The target was a DUF642 domain-containing protein from a flowering plant: MFFAVAHSVHALRLGNEASISQYVPVKNGSLYSLTFGSSRTCAQDEVLRAPHFGDLPLQTLYSSDGGDTYAWAFRATSNVAKVIFHNIGIHEDPACGPLLDVVAIKELYPPLPTRVKR

The starting binder was this nanobody: QVQLVETGGGLVQAGGSLRLSCVASGGTFIILYAGWFRQAPGKERDFVAGIHWGVDRTYYQDSVKGRFTISRDNAKNTVYLQMNSLKPEDTAVYYCKANIVNIDNVDDQRPVWGRGTLVTVSS

Here is the predicted structure of the unmutated complex.
């Protein structure tokens, strides 16, 4: 289990061609954000295939402050969202690969339109 | 069209404090993340501080850590930058940036910039 709605996911490094996925229950038609942290573990190009971002080149090397944080909003089209992260790379050092951190899906509650009185 | 408007800039002596505000308005939207950038004369626009709505994390340029604090008020669609222990090197135009989600077209997620507010720190 690589993420939890309660924000208790530990950092996970994806080795060569590794994937992690989970089905997350969602409300059909509701608005959600996907957020995650990610960083490189080595001084070379590392690319994370991430939901809605495609093939995401990672700029920041891992540190105690983590990496960069990414966020994307989506509207659920069913009662489940499949969340997949994949390291598409084959690194010479098998200990290299993207770190994935703080994966969260949260429901968003947009404000009411300003012209509505009730 | 969502607009961002910064206020709170001005002239202050070194060691002083200012609080910048950035108000987002115009339509029905959600903010995913927001931040402050600054541009000193003759320099490129540099990141200062950022805040992500989803994970409640804040980020700071090393030169402002411990002096500046970014915060938000979701009810007011406002992002703040509290600037303490100001130095002449902090003199710049400060810009607010936010990634805005149009709830009528969620695929249209792009950054919006404010017009900036001038901060001048005298020695």
């Amino acid at each position: 289990m690589f993420f939890a709605v309660a924000h208790s996911v530990h950092a996970l490094r994806l080795g060569n061609e590794a994937s992690i996925s989970q089905y997350v229950p969602v409300k059909n038609g509701s608005l959600y954000s996907l957020t995650f942290g990610s960083s490189r573990t080595c001084a070379q190009d590392e690319v994370l295939r991430a939901p809605h971002f495609g093939d995401l080149p990672l700029q920041t090397l891992y540190s105690s402050d983590g990496g960069d944080t990414y966020a994307w909003a989506f509207r659920a089209t069913s009662n489940v969202a499949k969340v997949i992260f994949h390291n598409i790379g084959i690194h010479e050092d098998p200990a290299c690969g993207p770190l994935l951190d703080v994966v969260a899906i949260k429901e968003l509650y947009p404000p009411l339109p300003t012209r509505v009185k009730r | 069209q969502v607009q961002l408007v910064e206020t709170g800039g001005g002239l202050v002596q070194a060691g002083g404090s200012l609080r910048l505000s950035c108000v987002a308005s115009g339509g029905t939207f959600i903010i995913l993340y927001a931040g402050w950038f600054r541009q000193a004369p003759g320099k490129e626009r540099d990141f200062v501080a950022g805040i992500h709505w989803g994970v409640d994390r804040t980020y700071y340029q090393d030169s402002v850590k411990g002096r500046f604090t970014i915060s938000r008020d979701n009810a007011k669609n406002t992002v703040y930058l509290q600037m303490n222990s100001l130095k002449p090197e902090d003199t710049a135009v400060y810009y607010c940036k936010a990634n805005i989600v149009n709830i009528d077209n969620v695929d249209d997620q792009r950054p919006v910039w404010g017009r900036g507010t001038l901060v001048t720190v005298s020695s």

Numbering runs sequentially along each chain, not by an antibody scheme. All structures and effects here came from computational prediction, and none was confirmed by experiment.

The site centred on a target strand carrying Ala71, Trp72 and Ala73, with Thr69, Leu31 and the loop residues Leu108 and Pro110 nearby. The binder's CDR1 and CDR3 covered this largely nonpolar surface, while CDR2 reached the target's Thr69 and Lys106. A script mutated the current lead, initially the starting nanobody, and each variant was compared with it.

## Variant 1

With I30M, I103V and Q109F, predicted binding was weaker. The binder's Ile30 and Ile103 had rested on target Pro110, and Gln109 had hydrogen-bonded to the backbone of target Ala73. Phenylalanine cannot make that bond, a possible cost, but no reliable pose emerged.

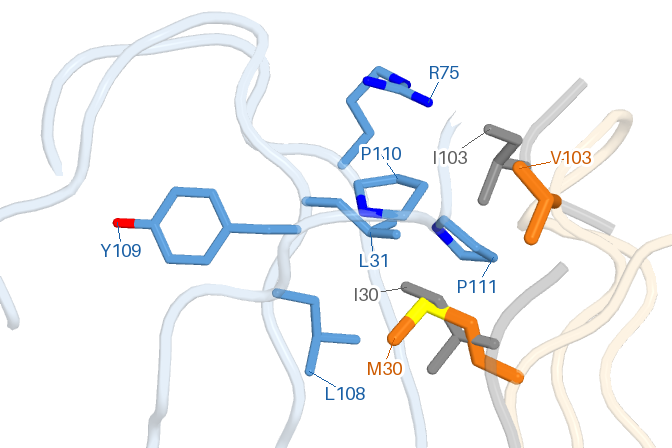
I30M and I103V near target Leu108 and Pro110, with old side chains gray, new ones orange and target residues blue. The close-ups each come from a single predicted structure, whose polar contacts are dashed; the text follows the consensus of the predictions, so the two can differ.

## Variant 2

L32N, V55I and Y59E ranked lower. In CDR1, Leu32 had lain across the target's Ala71, Trp72 and Ala73, a surface that offers a polar amide little. Glutamate also replaced the ring resting on target Thr69. The binder could not be placed with confidence.

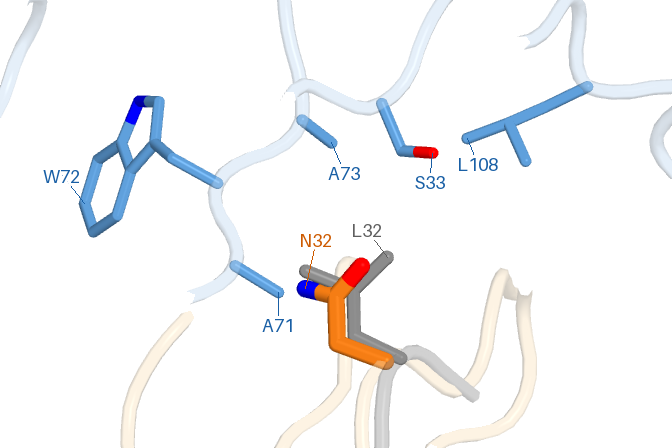
L32N laid onto the earlier pose, beside target Ala71, Trp72 and Ala73.

## Variant 3

The CDR1 mutations T28I, F29L and L32D were predicted to be damaging. The binder's Thr28 and Phe29 had only grazed the target. The pose became uncertain, plausibly because burying aspartate on Leu32's nonpolar patch would strip water from a charge.

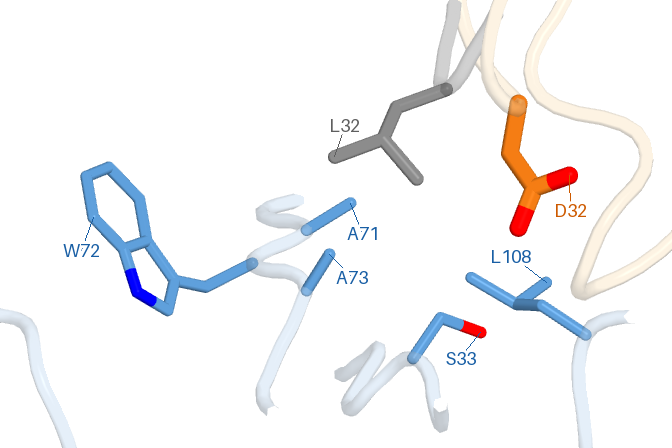
L32D laid onto the earlier pose, near target Ala71, Ala73 and Leu108.

## Variant 4

Predicted affinity decreased with L32P, Y59F and V106L. Proline shortens the side chain and constrains the CDR1 backbone, while leucine enlarges a CDR3 residue that sat against target Leu31 and Ala73. Without a dependable pose, the cause stayed open.

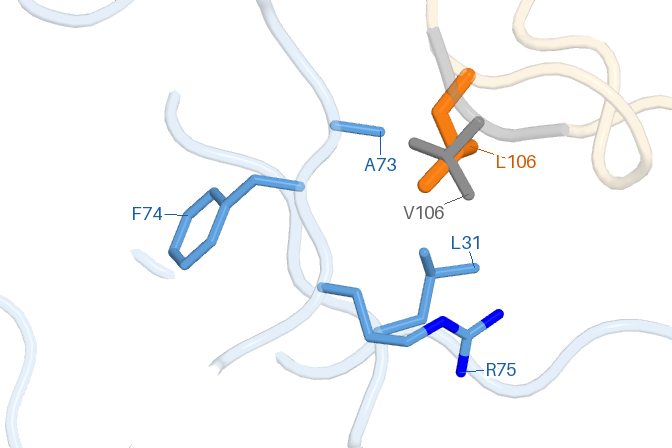
V106L beside target Leu31, Ala73 and Arg75.

## Variant 5

G54S, V101I and V106Y made the nanobody less likely to bind, by the model. Both CDR3 valines had touched target Ala73, and the Gly54 backbone had hydrogen-bonded to target Lys106. Larger side chains may have crowded the fit, though no convincing complex showed this.

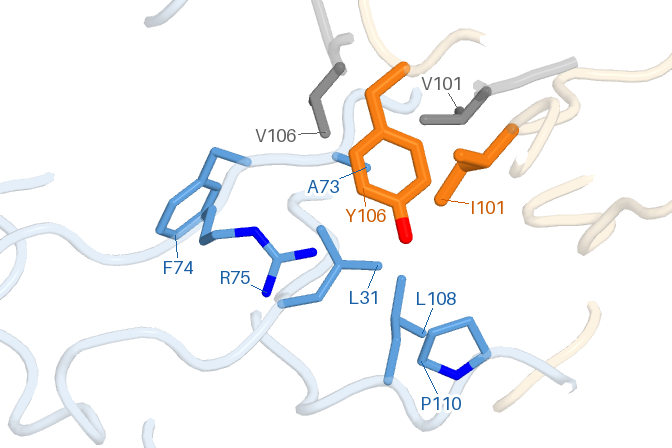
V106Y and V101I near target Leu31, Ala73 and Pro110.

## Variant 6

Y59R, V101L and D107E were predicted to be tolerated, ranking about level. In CDR2, Arg59 traded packing on target Thr69 for a hydrogen bond to the backbone of target Gly67. The binder's Leu101 still touched target Ala73 and Glu107 stayed peripheral, but Val106 lost its packing. Gains and losses may have cancelled, and the lead was unchanged.

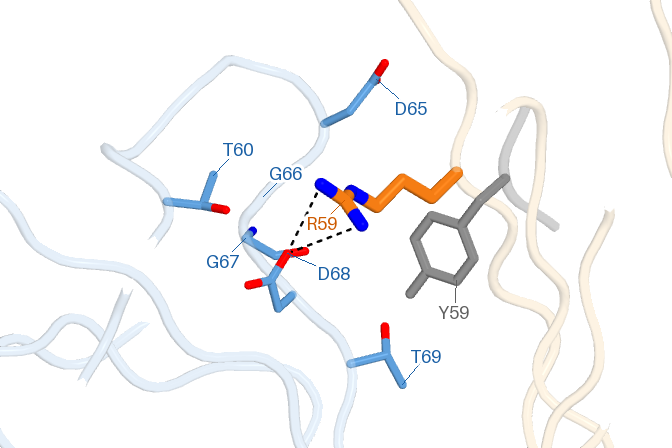
Y59R near target Gly67 and Thr69.

## Variant 7

The combination of I30L, L32Y and G54S ranked lower. It reshaped the CDR1 residue on target Leu108 and Pro110 and introduced a bulky ring where leucine had met the central strand. Poor shape matching is conceivable, but the placement was too uncertain to tell.

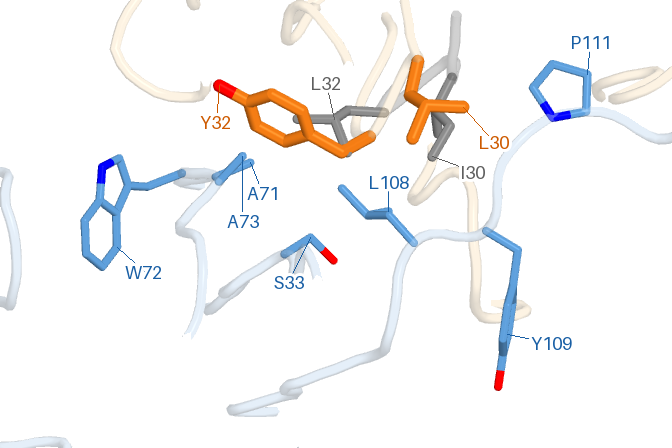
L32Y and I30L near target Ala71, Ala73 and Leu108.

## Variant 8

For L32K, Y59N, I103M and Q109T, predicted binding was weaker, and no clear pose formed. Lysine brought a charge to Leu32's nonpolar patch, and threonine was perhaps too short to reach the target Ala73 backbone as Gln109 had.

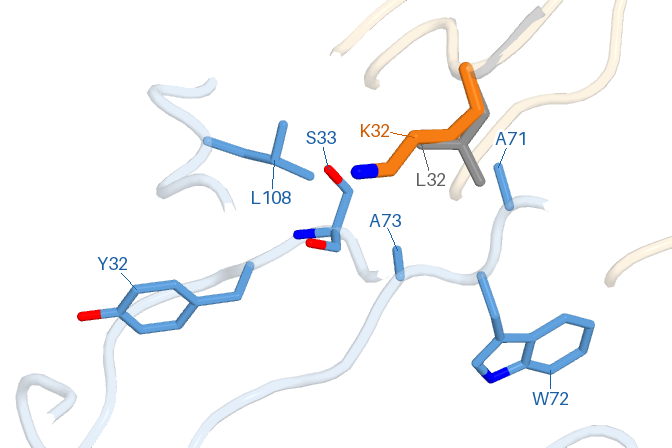
L32K laid onto the earlier pose, beside target Ala71, Trp72 and Ala73.

## Variant 9

Y33L, R57H and I103V were predicted to be advantageous and were carried forward as the current lead. In CDR1, Tyr33 had made no stable contact, whereas leucine settled against target Thr69, Tyr70 and Ala71, probably extending the nonpolar interface. The binder's His57 engaged target Val102, Val103 kept target Pro110, and Thr28 gained target Pro111. No mutation could be credited alone.

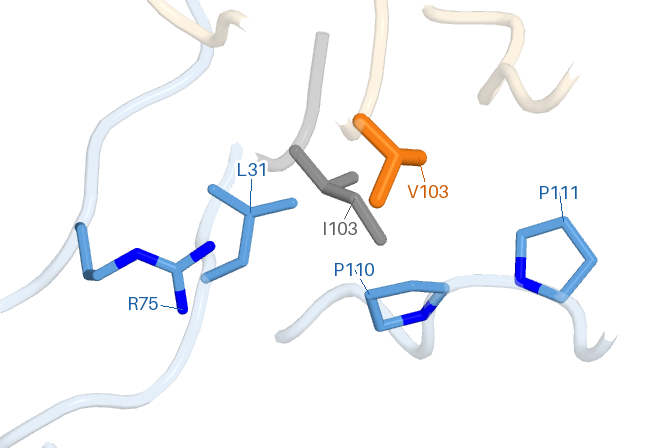
I103V near target Pro110 and Pro111.

## Variant 10

Predicted affinity decreased with T28S, L32F, Y59D and V106L. The binder's Phe32 additionally reached target Ser33 and Leu108, and Leu106 reached target Arg75. However, the pose shifted, Ser28 let go of target Pro111, and Asp59 lost target Thr69. The added contacts apparently did not compensate.

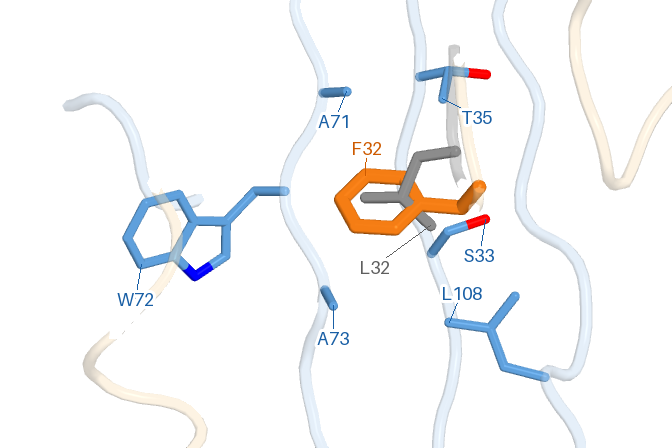
L32F among target Ser33, Ala71, Ala73 and Leu108.

## Variant 11

L32W, L33A, V55S and H57Y ranked far lower. Both CDR1 leucines on the target's Ala71 strand were replaced, one by something much larger and one by something much smaller. That may have spoiled the fit, since no credible pose remained.

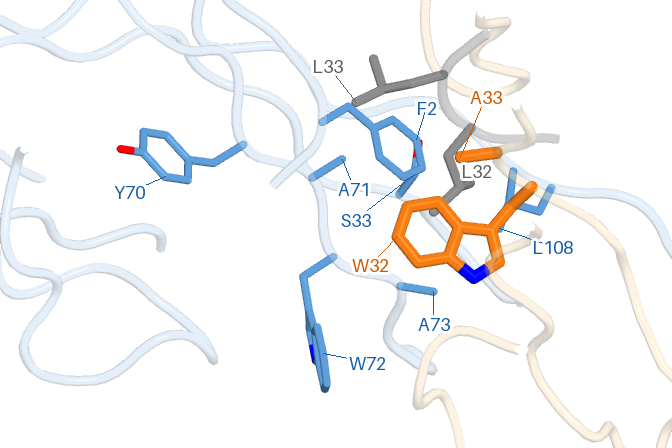
L32W and L33A near target Tyr70, Ala71 and Trp72.

## Variant 12

L32D, V55I and V101S were predicted to be severely damaging. Two hydrophobic binder residues touching target Ala73 became charged or polar, which probably undermined packing there. The model found no trustworthy arrangement.

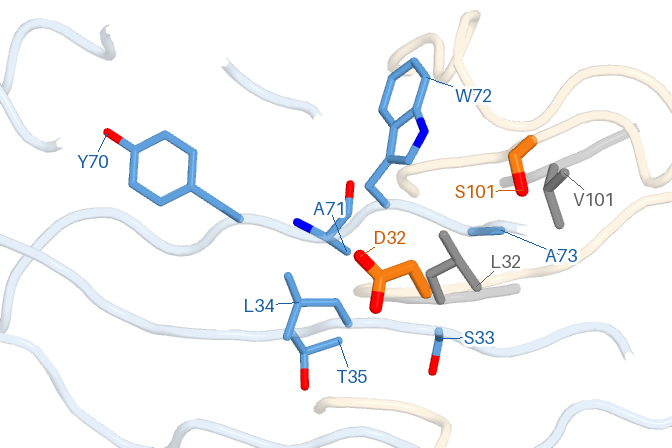
L32D and V101S laid onto the earlier pose, near target Ala71 and Ala73.

## Variant 13

With L32H, V55L and V101L, the nanobody was much less likely to bind, by the model, and its position was unresolved. The binder's Val55 had lacked stable contacts, and V101L had appeared in a tolerated variant. Suspicion therefore fell on the polar histidine ring replacing Leu32.

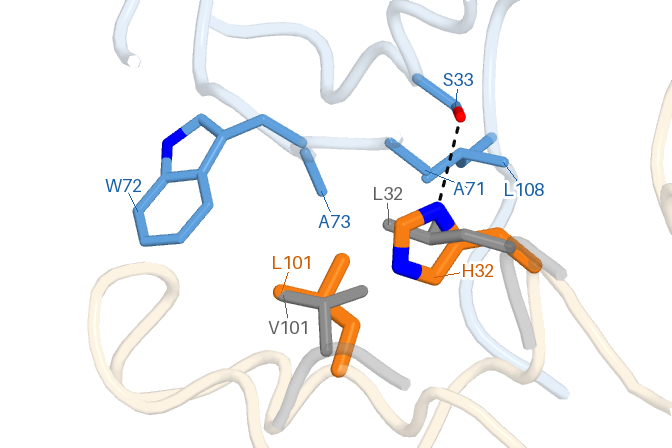
L32H and V101L near target Ala71, Ala73 and Leu108.

## Variant 14

I30Y, L33I and Y59R left predicted affinity about the same, so the lead stood. The binder's Tyr30 hydrogen-bonded to the target Tyr109 backbone, and Arg59 to target Gly67 and Thr69. Meanwhile, binder positions 30 and 103 lost target Pro110, and Ile33 lost target Tyr70. New polar bonds seemed only to offset lost packing.

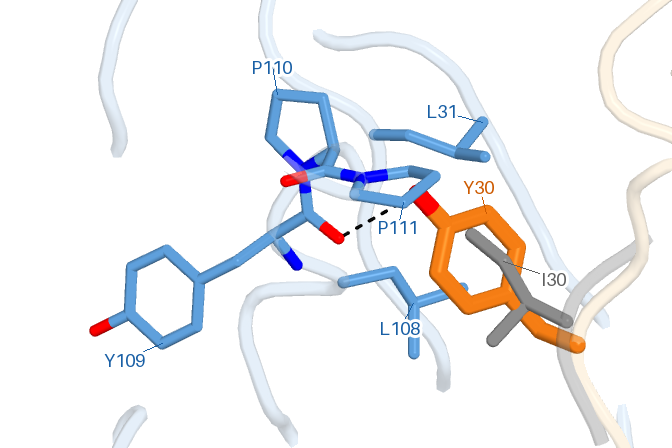
I30Y near target Leu31, Leu108 and Tyr109.

## Variant 15

G54V, N99Q and P111F ranked higher and joined the current lead. In CDR2, Val54 exchanged glycine's backbone hydrogen bond for packing on target Lys106 and Leu108, and Val55 also met that lysine. In CDR3, Gln99 hydrogen-bonded to the target Ala71 backbone, which the shorter asparagine had not done. The binder's Phe111 made no consistent contact, so the gain more plausibly came from the other mutations.

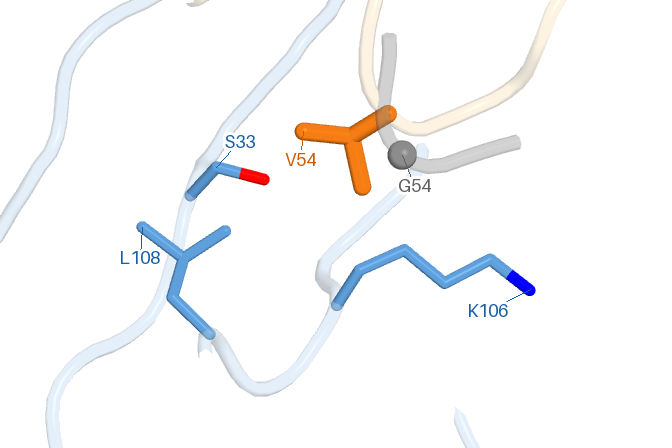
G54V beside target Ser33, Lys106 and Leu108.

## Variant 16

Predicted binding was stronger with H52N, V55D, H57R and I100T, and this variant became the current lead. The binder's Asn52 lost target Thr69 and merely brushed Thr35, while Asp55 left target Lys106. Its restored Arg57 stayed on target Val102, Thr100 made no stable contact, and Leu32 gained target Leu108. These contacts do not readily explain the improvement.

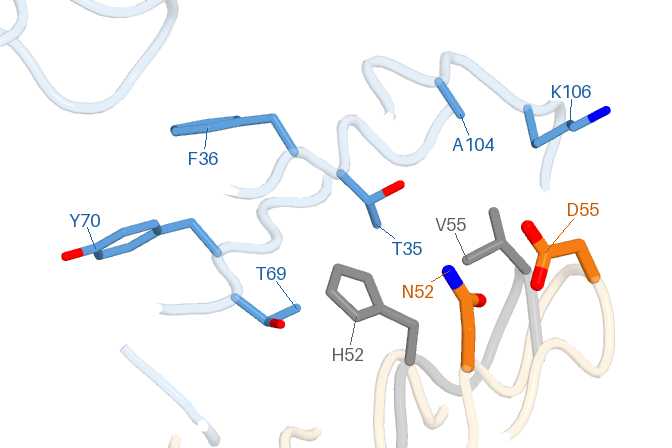
H52N and V55D near target Thr35, Thr69 and Lys106.

## What the predictions favor

The best design was variant 16, which ranked far above the start: QVQLVETGGGLVQAGGSLRLSCVASGGTFIILLAGWFRQAPGKERDFVAGINWVDDRTYYQDSVKGRFTISRDNAKNTVYLQMNSLKPEDTAVYYCKAQTVNVDNVDDQRFVWGRGTLVTVSS

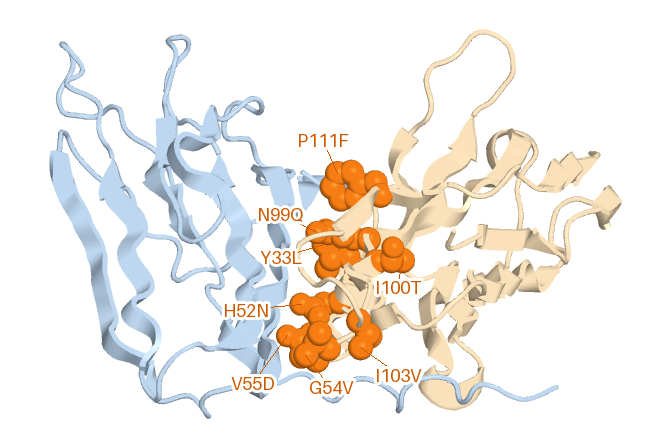
The final complex, with the target pale blue, the binder pale orange and side chains differing from the start as orange spheres.

Its confidently modelled interface also took in the target's N-terminus. The binder's Leu33, Lys97, Gln99 and Phe111 lay against target Phe2, and its Phe47 and Tyr59 against target Phe3.

The predictions favor aliphatic side chains over the target's nonpolar surface: binder Leu32 and Leu33 on the Ala71 strand, Val101 and Val106 around target Ala73, Ile30 and Val103 on target Pro110, and Val54 against target Lys106 and Leu108. They also favor glutamines at binder positions 99 and 109, which can reach the strand's backbone with hydrogen bonds. Position 59 accepted tyrosine or arginine.

Above all, they argue against replacing the binder's Leu32. Every variant with a charged, polar, aromatic or proline residue there ranked lower, although each carried other mutations too. Polar substitutions looked safer at positions making little contact, such as 55 and 100, than on the nonpolar patch this target wants covered.